A nanobody against an ArnR1-like winged helix protein

We start with a nanobody that lies across a mostly helical face of its target, an ArnR1-like winged helix-turn-helix domain-containing protein from Bacillales. Every structure and binding change here is a computed prediction, not an observation.

The target: MRFIYSILREINEKSLPTAKDYGYKQREFENLIFTLEKEGYVERVLRIDTFFSLKPARLTQKGHELLESLRYFDESYPGKKGLINWLKVEKEESSYAEDIEDY

The starting nanobody: QVQLQESGGGLVQAGGSLRLSCAASGTTVSINIMGWYRQAPGKERELVAGIMKNGNIYYADSVKSRFTISRDNAKNTVYLQMNSLKPEDTAVYYCAAIEYNGVVRLYWGQGTQVTVSS

Here is the predicted structure of the unmutated complex.
Amino acid sequence: MRFIYSILREINEKSLPTAKDYGYKQREFENLIFTLEKEGYVERVLRIDTFFSLKPARLTQKGHELLESLRYFDESYPGKKGLINWLKVEKEESSYAEDIEDY
Amino acid sequence: QVQLQESGGGLVQAGGSLRLSCAASGTTVSINIMGWYRQAPGKERELVAGIMKNGNIYYADSVKSRFTISRDNAKNTVYLQMNSLKPEDTAVYYCAAIEYNGVVRLYWGQGTQVTVSS
Repeated sequence: MRFIYSILREINEKSLPTAKDYGYKQREFENLIFTLEKEGYVERVLRIDTFFSLKPARLTQKGHELLESLRYFDESYPGKKGLINWLKVEKEESSYAEDIEDY
Repeated sequence: QVQLQESGGGLVQAGGSLRLSCAASGTTVSINIMGWYRQAPGKERELVAGIMKNGNIYYADSVKSRFTISRDNAKNTVYLQMNSLKPEDTAVYYCAAIEYNGVVRLYWGQGTQVTVSS
């Protein structure tokens, strides 16, 4: 769930998060974003042929509610440069990090 | 599917106490977080307290030391003990659950009214 909190926060702040910020492959990162859009948390993700951009993306009202519900992570949130290690903590604590890595 | 049923709201004098309960039913194995939110008239819904599957607990600063969240895993039930209640605690209190099994889902209870009179 740490990824979901982070990506919603960074999209809401318009900071343009990248796959490298999370230590993900680009395809993996894009699939995670599309899942959030499919579930109705994020909208306006730009996808034209092979081009992908979060620049026009924003949270839906449902996405804002989810971000508020995940504020448990506020205190530990490291900013973009620390995300790789921060996500490793969740992987060590639970199998849910494994589910994120699988898709 | 997860269903949430709150109980324990009501009218209480300032300085009094209430205990809210939230029972989860249905497919509860993937619930990662359960918590309490409140919404006063004309205000946005705010997180009050939450408990994670790993045992981590969160409290909003406005309720810290006065409210206590706890869980009964055998009953899939979360409790909010509210002590030293103030008129500003008056709100509709909602139970919420976050399910995670590769997809995140957020479930809400119906809400229970808490009214604190001066």

Numbering runs sequentially along each chain. In the binder's CDR3, I98, Y100 and V104 cover a nonpolar patch that includes target M1, I4, L66 and L70, while R105 pairs with target E39. Binder I33 in CDR1, M52 and Y58 in CDR2, and framework L47 gather around target Y72.

Round one tries G50N and I98E, and the variant is predicted to bind worse. It finds no reliable pose. Binder I98 lay against target S69 and L70, so a charge may be unwelcome there, though either swap could be responsible.

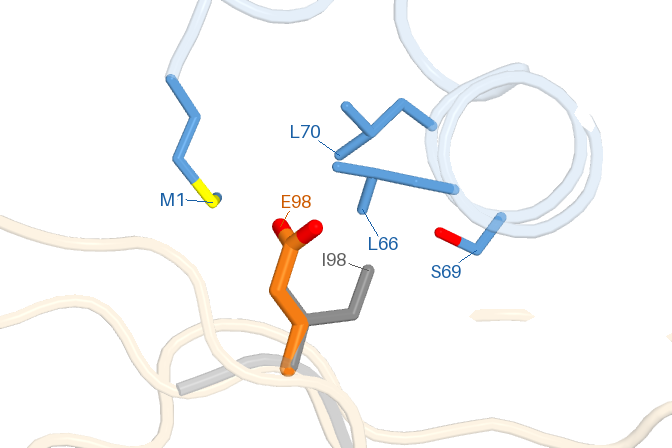
I98E overlaid on the earlier pose, with the old side chain gray, the new one orange, and target M1, L66, S69 and L70 blue. Throughout, dashed lines are the polar contacts of just the one model drawn; the discussion ignores those that don't recur across predictions.

Round two makes Y58F, I98V and V104P, which the calculation favors. The pose shifts: binder F58 meets target R71, and V98 meets target L66. Proline keeps valine's contacts with target I4 and L66 and the backbone hydrogen bond to Y41, and also nestles against L36 and Y41. Its compact ring may suit this nonpolar site, but the swaps share the credit. All three enter the running best.

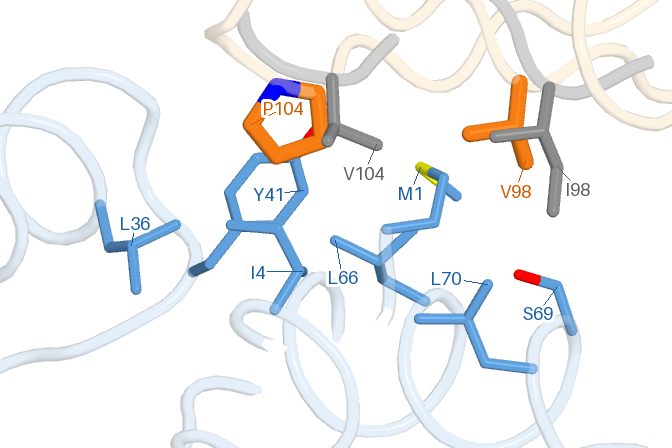
V104P and I98V beside target I4, L36, Y41 and L66.

Round three, with N32F, I33F and P104R, is far less likely to bind, by the model. No convincing pose emerges. One suspect is arginine, which brings a long, charged chain to proline's nonpolar site.

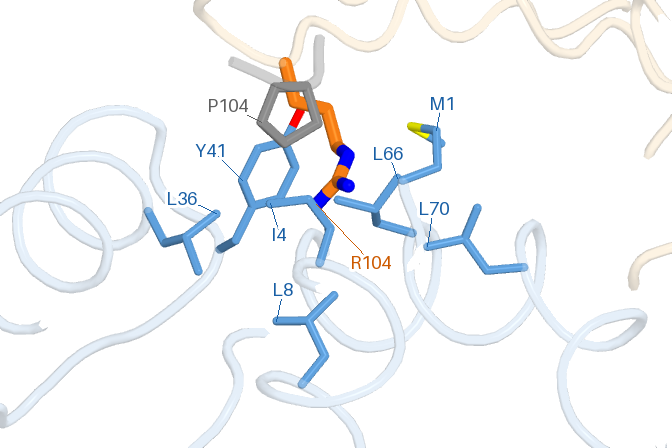
P104R overlaid on the earlier pose, near target I4, L36, Y41 and L66.

In round four, I33R, R105Y and L106V are strongly disfavored by the calculation. The placement becomes uncertain. Tyrosine cannot keep the salt bridge to target E39, and arginine may be a poor substitute for isoleucine against target Y72.

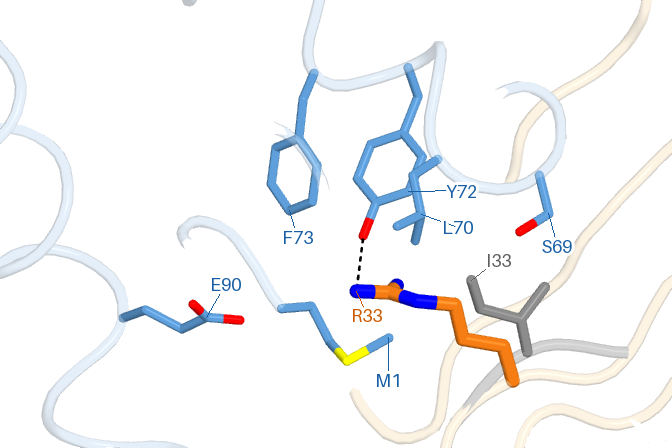
I33R with target M1, Y72 and F73.

Round five pairs Y100R with R105N and is predicted to bind much worse. Without a dependable pose, we can only infer a cost from removing both the ring on target M1 and I4 and the charge facing E39.

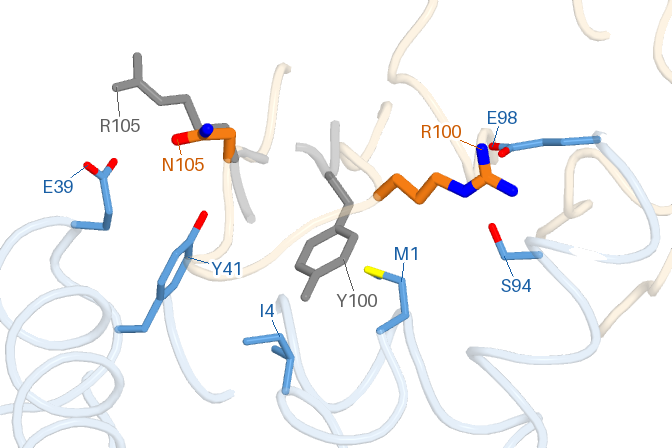
Y100R and R105N overlaid on the earlier pose, near target M1, I4 and E39.

Round six tests I33V alone, and predicted binding is about the same. The shorter valine still reaches target Y72. Binder W108 gains a hydrogen bond to target E65, while F58 leaves target R71. The swap is not kept.

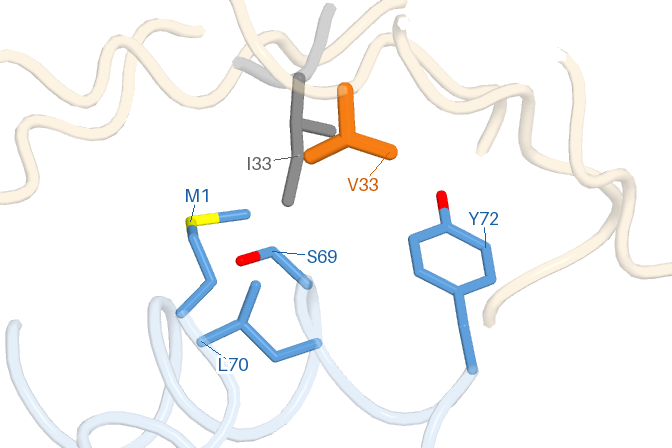
I33V beside target M1 and Y72.

Round seven brings N56K, F58Y and Y100W, and the calculation has no real preference. Binder K56 makes no lasting contact, Y58 hydrogen-bonds to target R71, and tryptophan covers target M1 and I4 as tyrosine did. A larger aromatic seems tolerated there, but the running best stays.

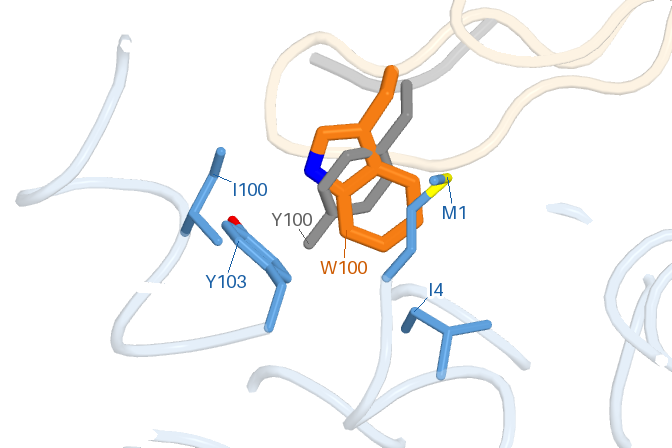
Y100W beside target M1 and I4.

With F58D, P104F and R105K, round eight is predicted to bind far worse. There is no trustworthy pose. Lysine preserves the charge that faced target E39, so that charge alone seems insufficient; phenylalanine may also crowd proline's site.

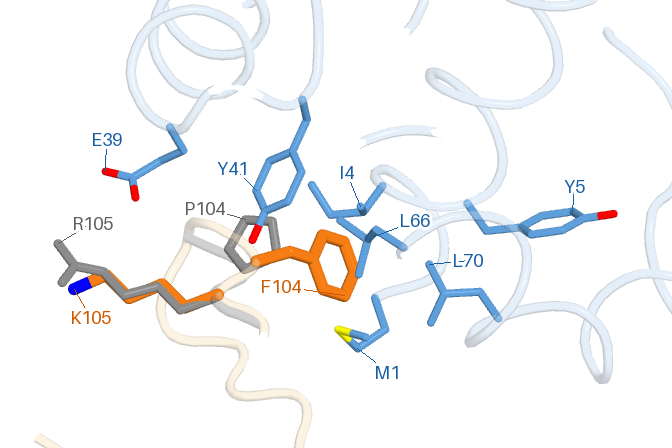
P104F and R105K overlaid on the earlier pose, near target I4, E39, Y41 and L66.

Round nine combines N32S, Y100D and P104M, which the calculation heavily disfavors. The model cannot settle on a placement. Aspartate is probably a poor cover for target M1 and I4, and methionine, though nonpolar, lacks proline's rigidity.

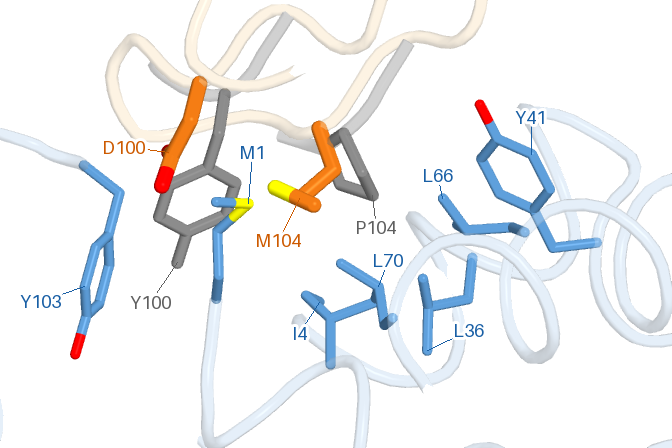
P104M and Y100D with target M1, I4, L36 and Y41.

In round ten, I33V, P104L and L106D make binding much less likely, by the model. The pose is unresolved. Since I33V alone was neutral, suspicion falls on the bulkier leucine and on aspartate, which could repel target E65.

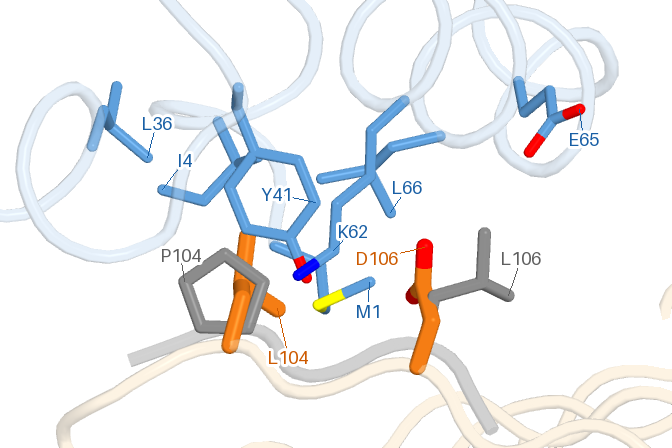
P104L and L106D overlaid on the earlier pose, near target Y41, E65 and L66.

Round eleven makes one swap, F58N, and is predicted to bind better. This CDR2 position trades target R71 for Y72, and binder R45 gains a salt bridge to target E65. The benefit may therefore come partly through the framework. N58 joins the running best.

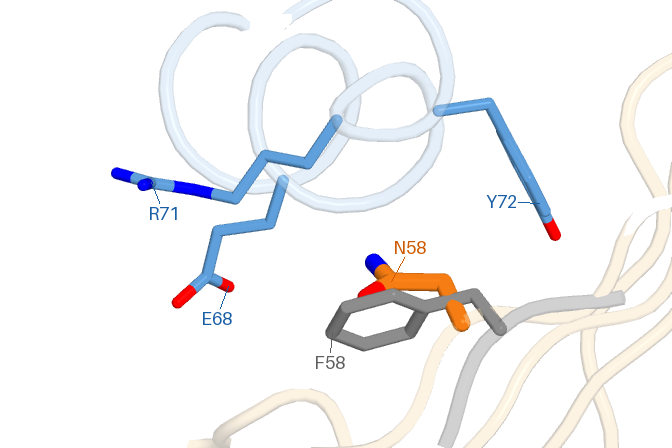
F58N beside target E68, R71 and Y72.

Round twelve tries G50D, Y100K and L106W, and predicted binding is far worse. No pose is credible. Lysine removes the ring on target M1, and tryptophan may be too large where leucine rested on target E65.

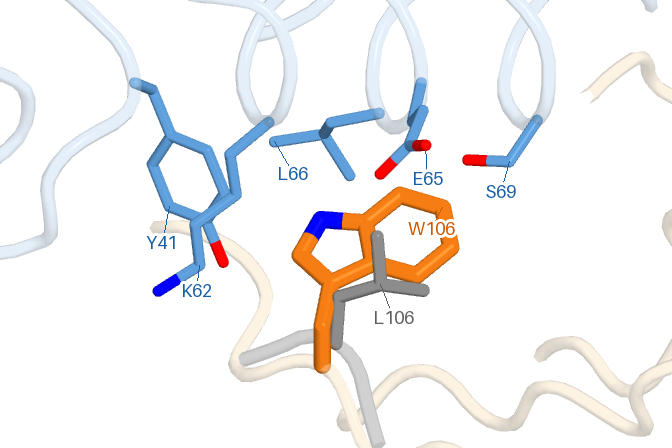
L106W overlaid on the earlier pose, near target Y41, E65 and L66.

Round thirteen, I33L with I57L, is disfavored by the calculation. Binder L33 still touches target M1 and Y72, and L57 only grazes Y72. But the pose shifts, and the framework gives up its bonds to target E65 and its contact with E68 while engaging S69. That may be a poor trade.

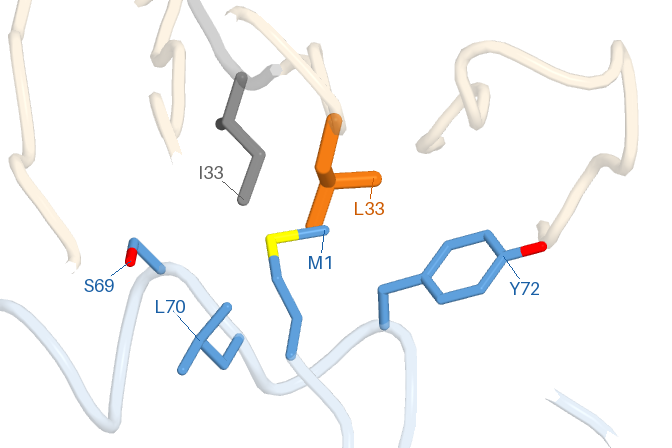
I33L beside target M1, S69 and Y72.

For round fourteen, I57F, P104R and R105N leave the nanobody far less likely to bind, by the model. It has no reliable placement. Both CDR3 swaps appeared in earlier losing variants, and they plausibly disrupt the nonpolar site and the pairing with target E39 at once.

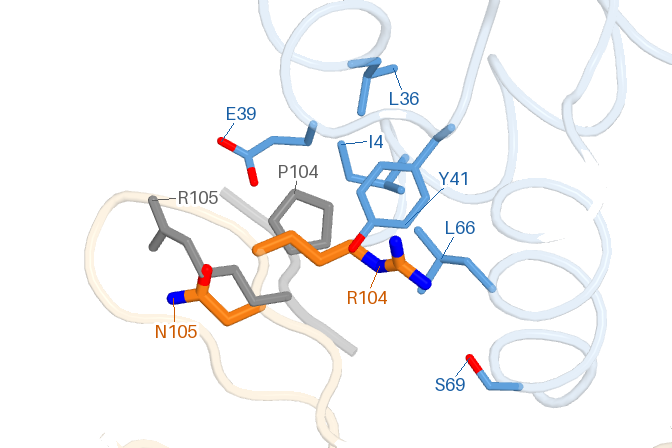
P104R and R105N overlaid on the earlier pose, near target L36, E39 and Y41.

Round fifteen introduces V98N and V103R and is predicted to bind worse. Binder R103 adds a salt bridge to target E39, and N98 hydrogen-bonds to target S69. Yet the valines' contacts with target L66 and T35 go, the pose shifts, and the framework's bonds to target E65 break. The new polar contacts apparently do not repay those losses.

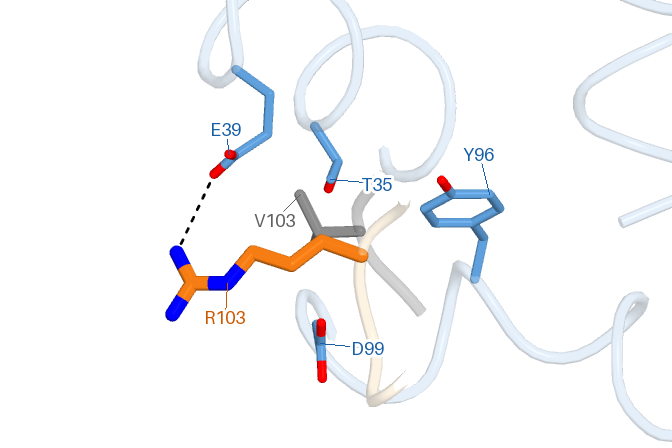
V103R beside target T35 and E39.

In round sixteen, M52P and I57T are favored by the calculation. Proline rests on target Y72 as methionine did, and binder position 57 still has no stable contact, so the contacts do not explain the gain. Both swaps carry forward.

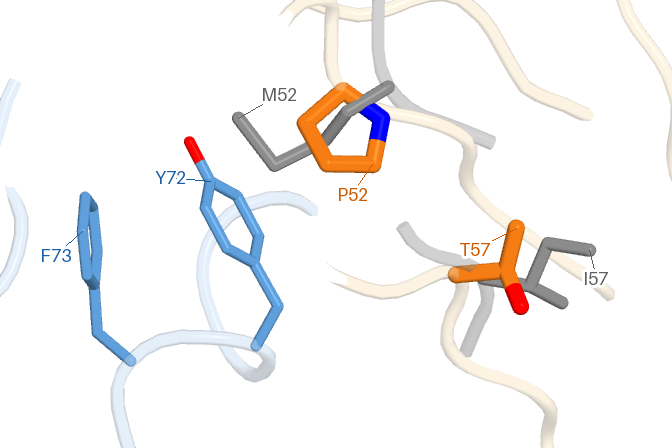
M52P and I57T with target Y72 and F73.

Round seventeen combines I33V, N56K and N58F, and the result is predicted to bind better. Binder V33 keeps target Y72 but leaves M1, K56 only brushes the target, and F58 spreads across target S69, R71 and Y72. Binder Y37 gains hydrogen bonds to target S69, and L47 moves from target E68 to R71. Phenylalanine lost to asparagine earlier, so its value may depend on its neighbors. All three swaps join the running best.

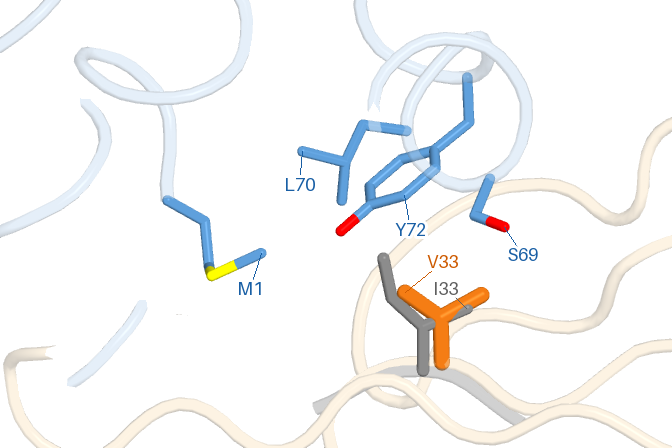
I33V with target M1, S69, L70 and Y72.

Round eighteen tries G55I and F58Y, which the calculation strongly disfavors. Binder I55 reaches target F73, but Y58 keeps only target Y72. Binder L47 and Y59 also lose target R71, and Y37 loses its hydrogen bond to the side chain of target S69. Tyrosine was tolerated in round seven, so replacing the flexible glycine, or the combination, may be the cause.

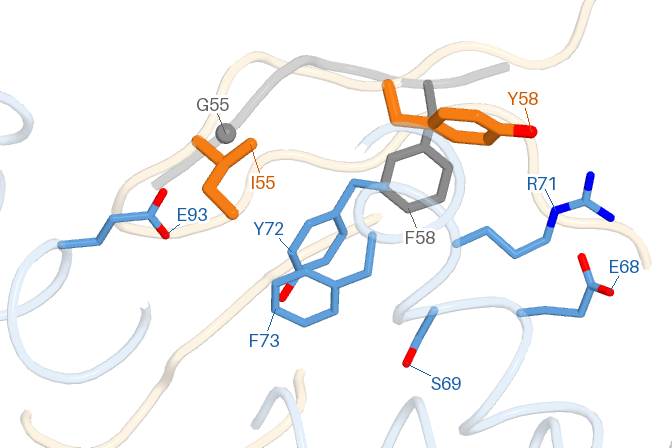
F58Y and G55I beside target S69, R71, Y72 and F73.

The overall best comes from round seventeen and is predicted to bind far better than the start, with a confidently modelled interface. Relative to the start, it carries I33V, M52P, N56K, I57T, Y58F, I98V and V104P.

Its sequence: QVQLQESGGGLVQAGGSLRLSCAASGTTVSINVMGWYRQAPGKERELVAGIPKNGKTFYADSVKSRFTISRDNAKNTVYLQMNSLKPEDTAVYYCAAVEYNGVPRLYWGQGTQVTVSS

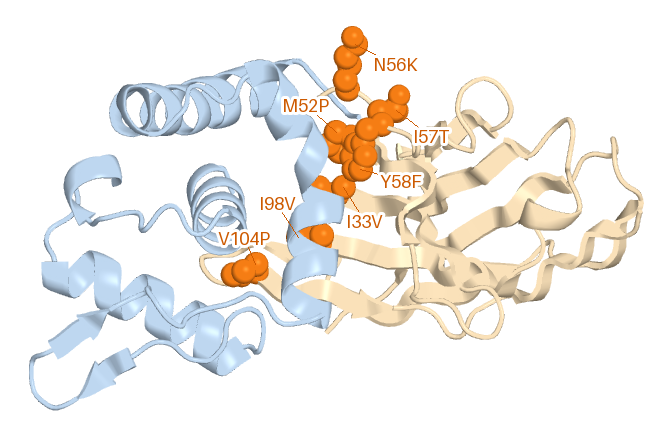
The final complex, with the target pale blue, the binder pale orange, and side chains changed from the start as orange spheres.

So what does this target want? In CDR3, the predictions favor compact nonpolar residues: P104 against target I4, L36, Y41 and L66, with V98, V103 and L106 nearby. They also favor an aromatic at binder position 100 over target M1 and I4, and R105 facing target E39. Around target Y72, they favor the modest side chains of binder V33 and P52, with phenylalanine or asparagine at 58 depending on context. The framework contributes too, with Y37 and R45 holding target E65.

The predictions disfavor variants that enlarge binder position 104, put charge at 98, 100 or 106, replace R105 or G55, or pull the framework off target E65. Those warnings all come from combined swaps, so each points to a likely cause without isolating it.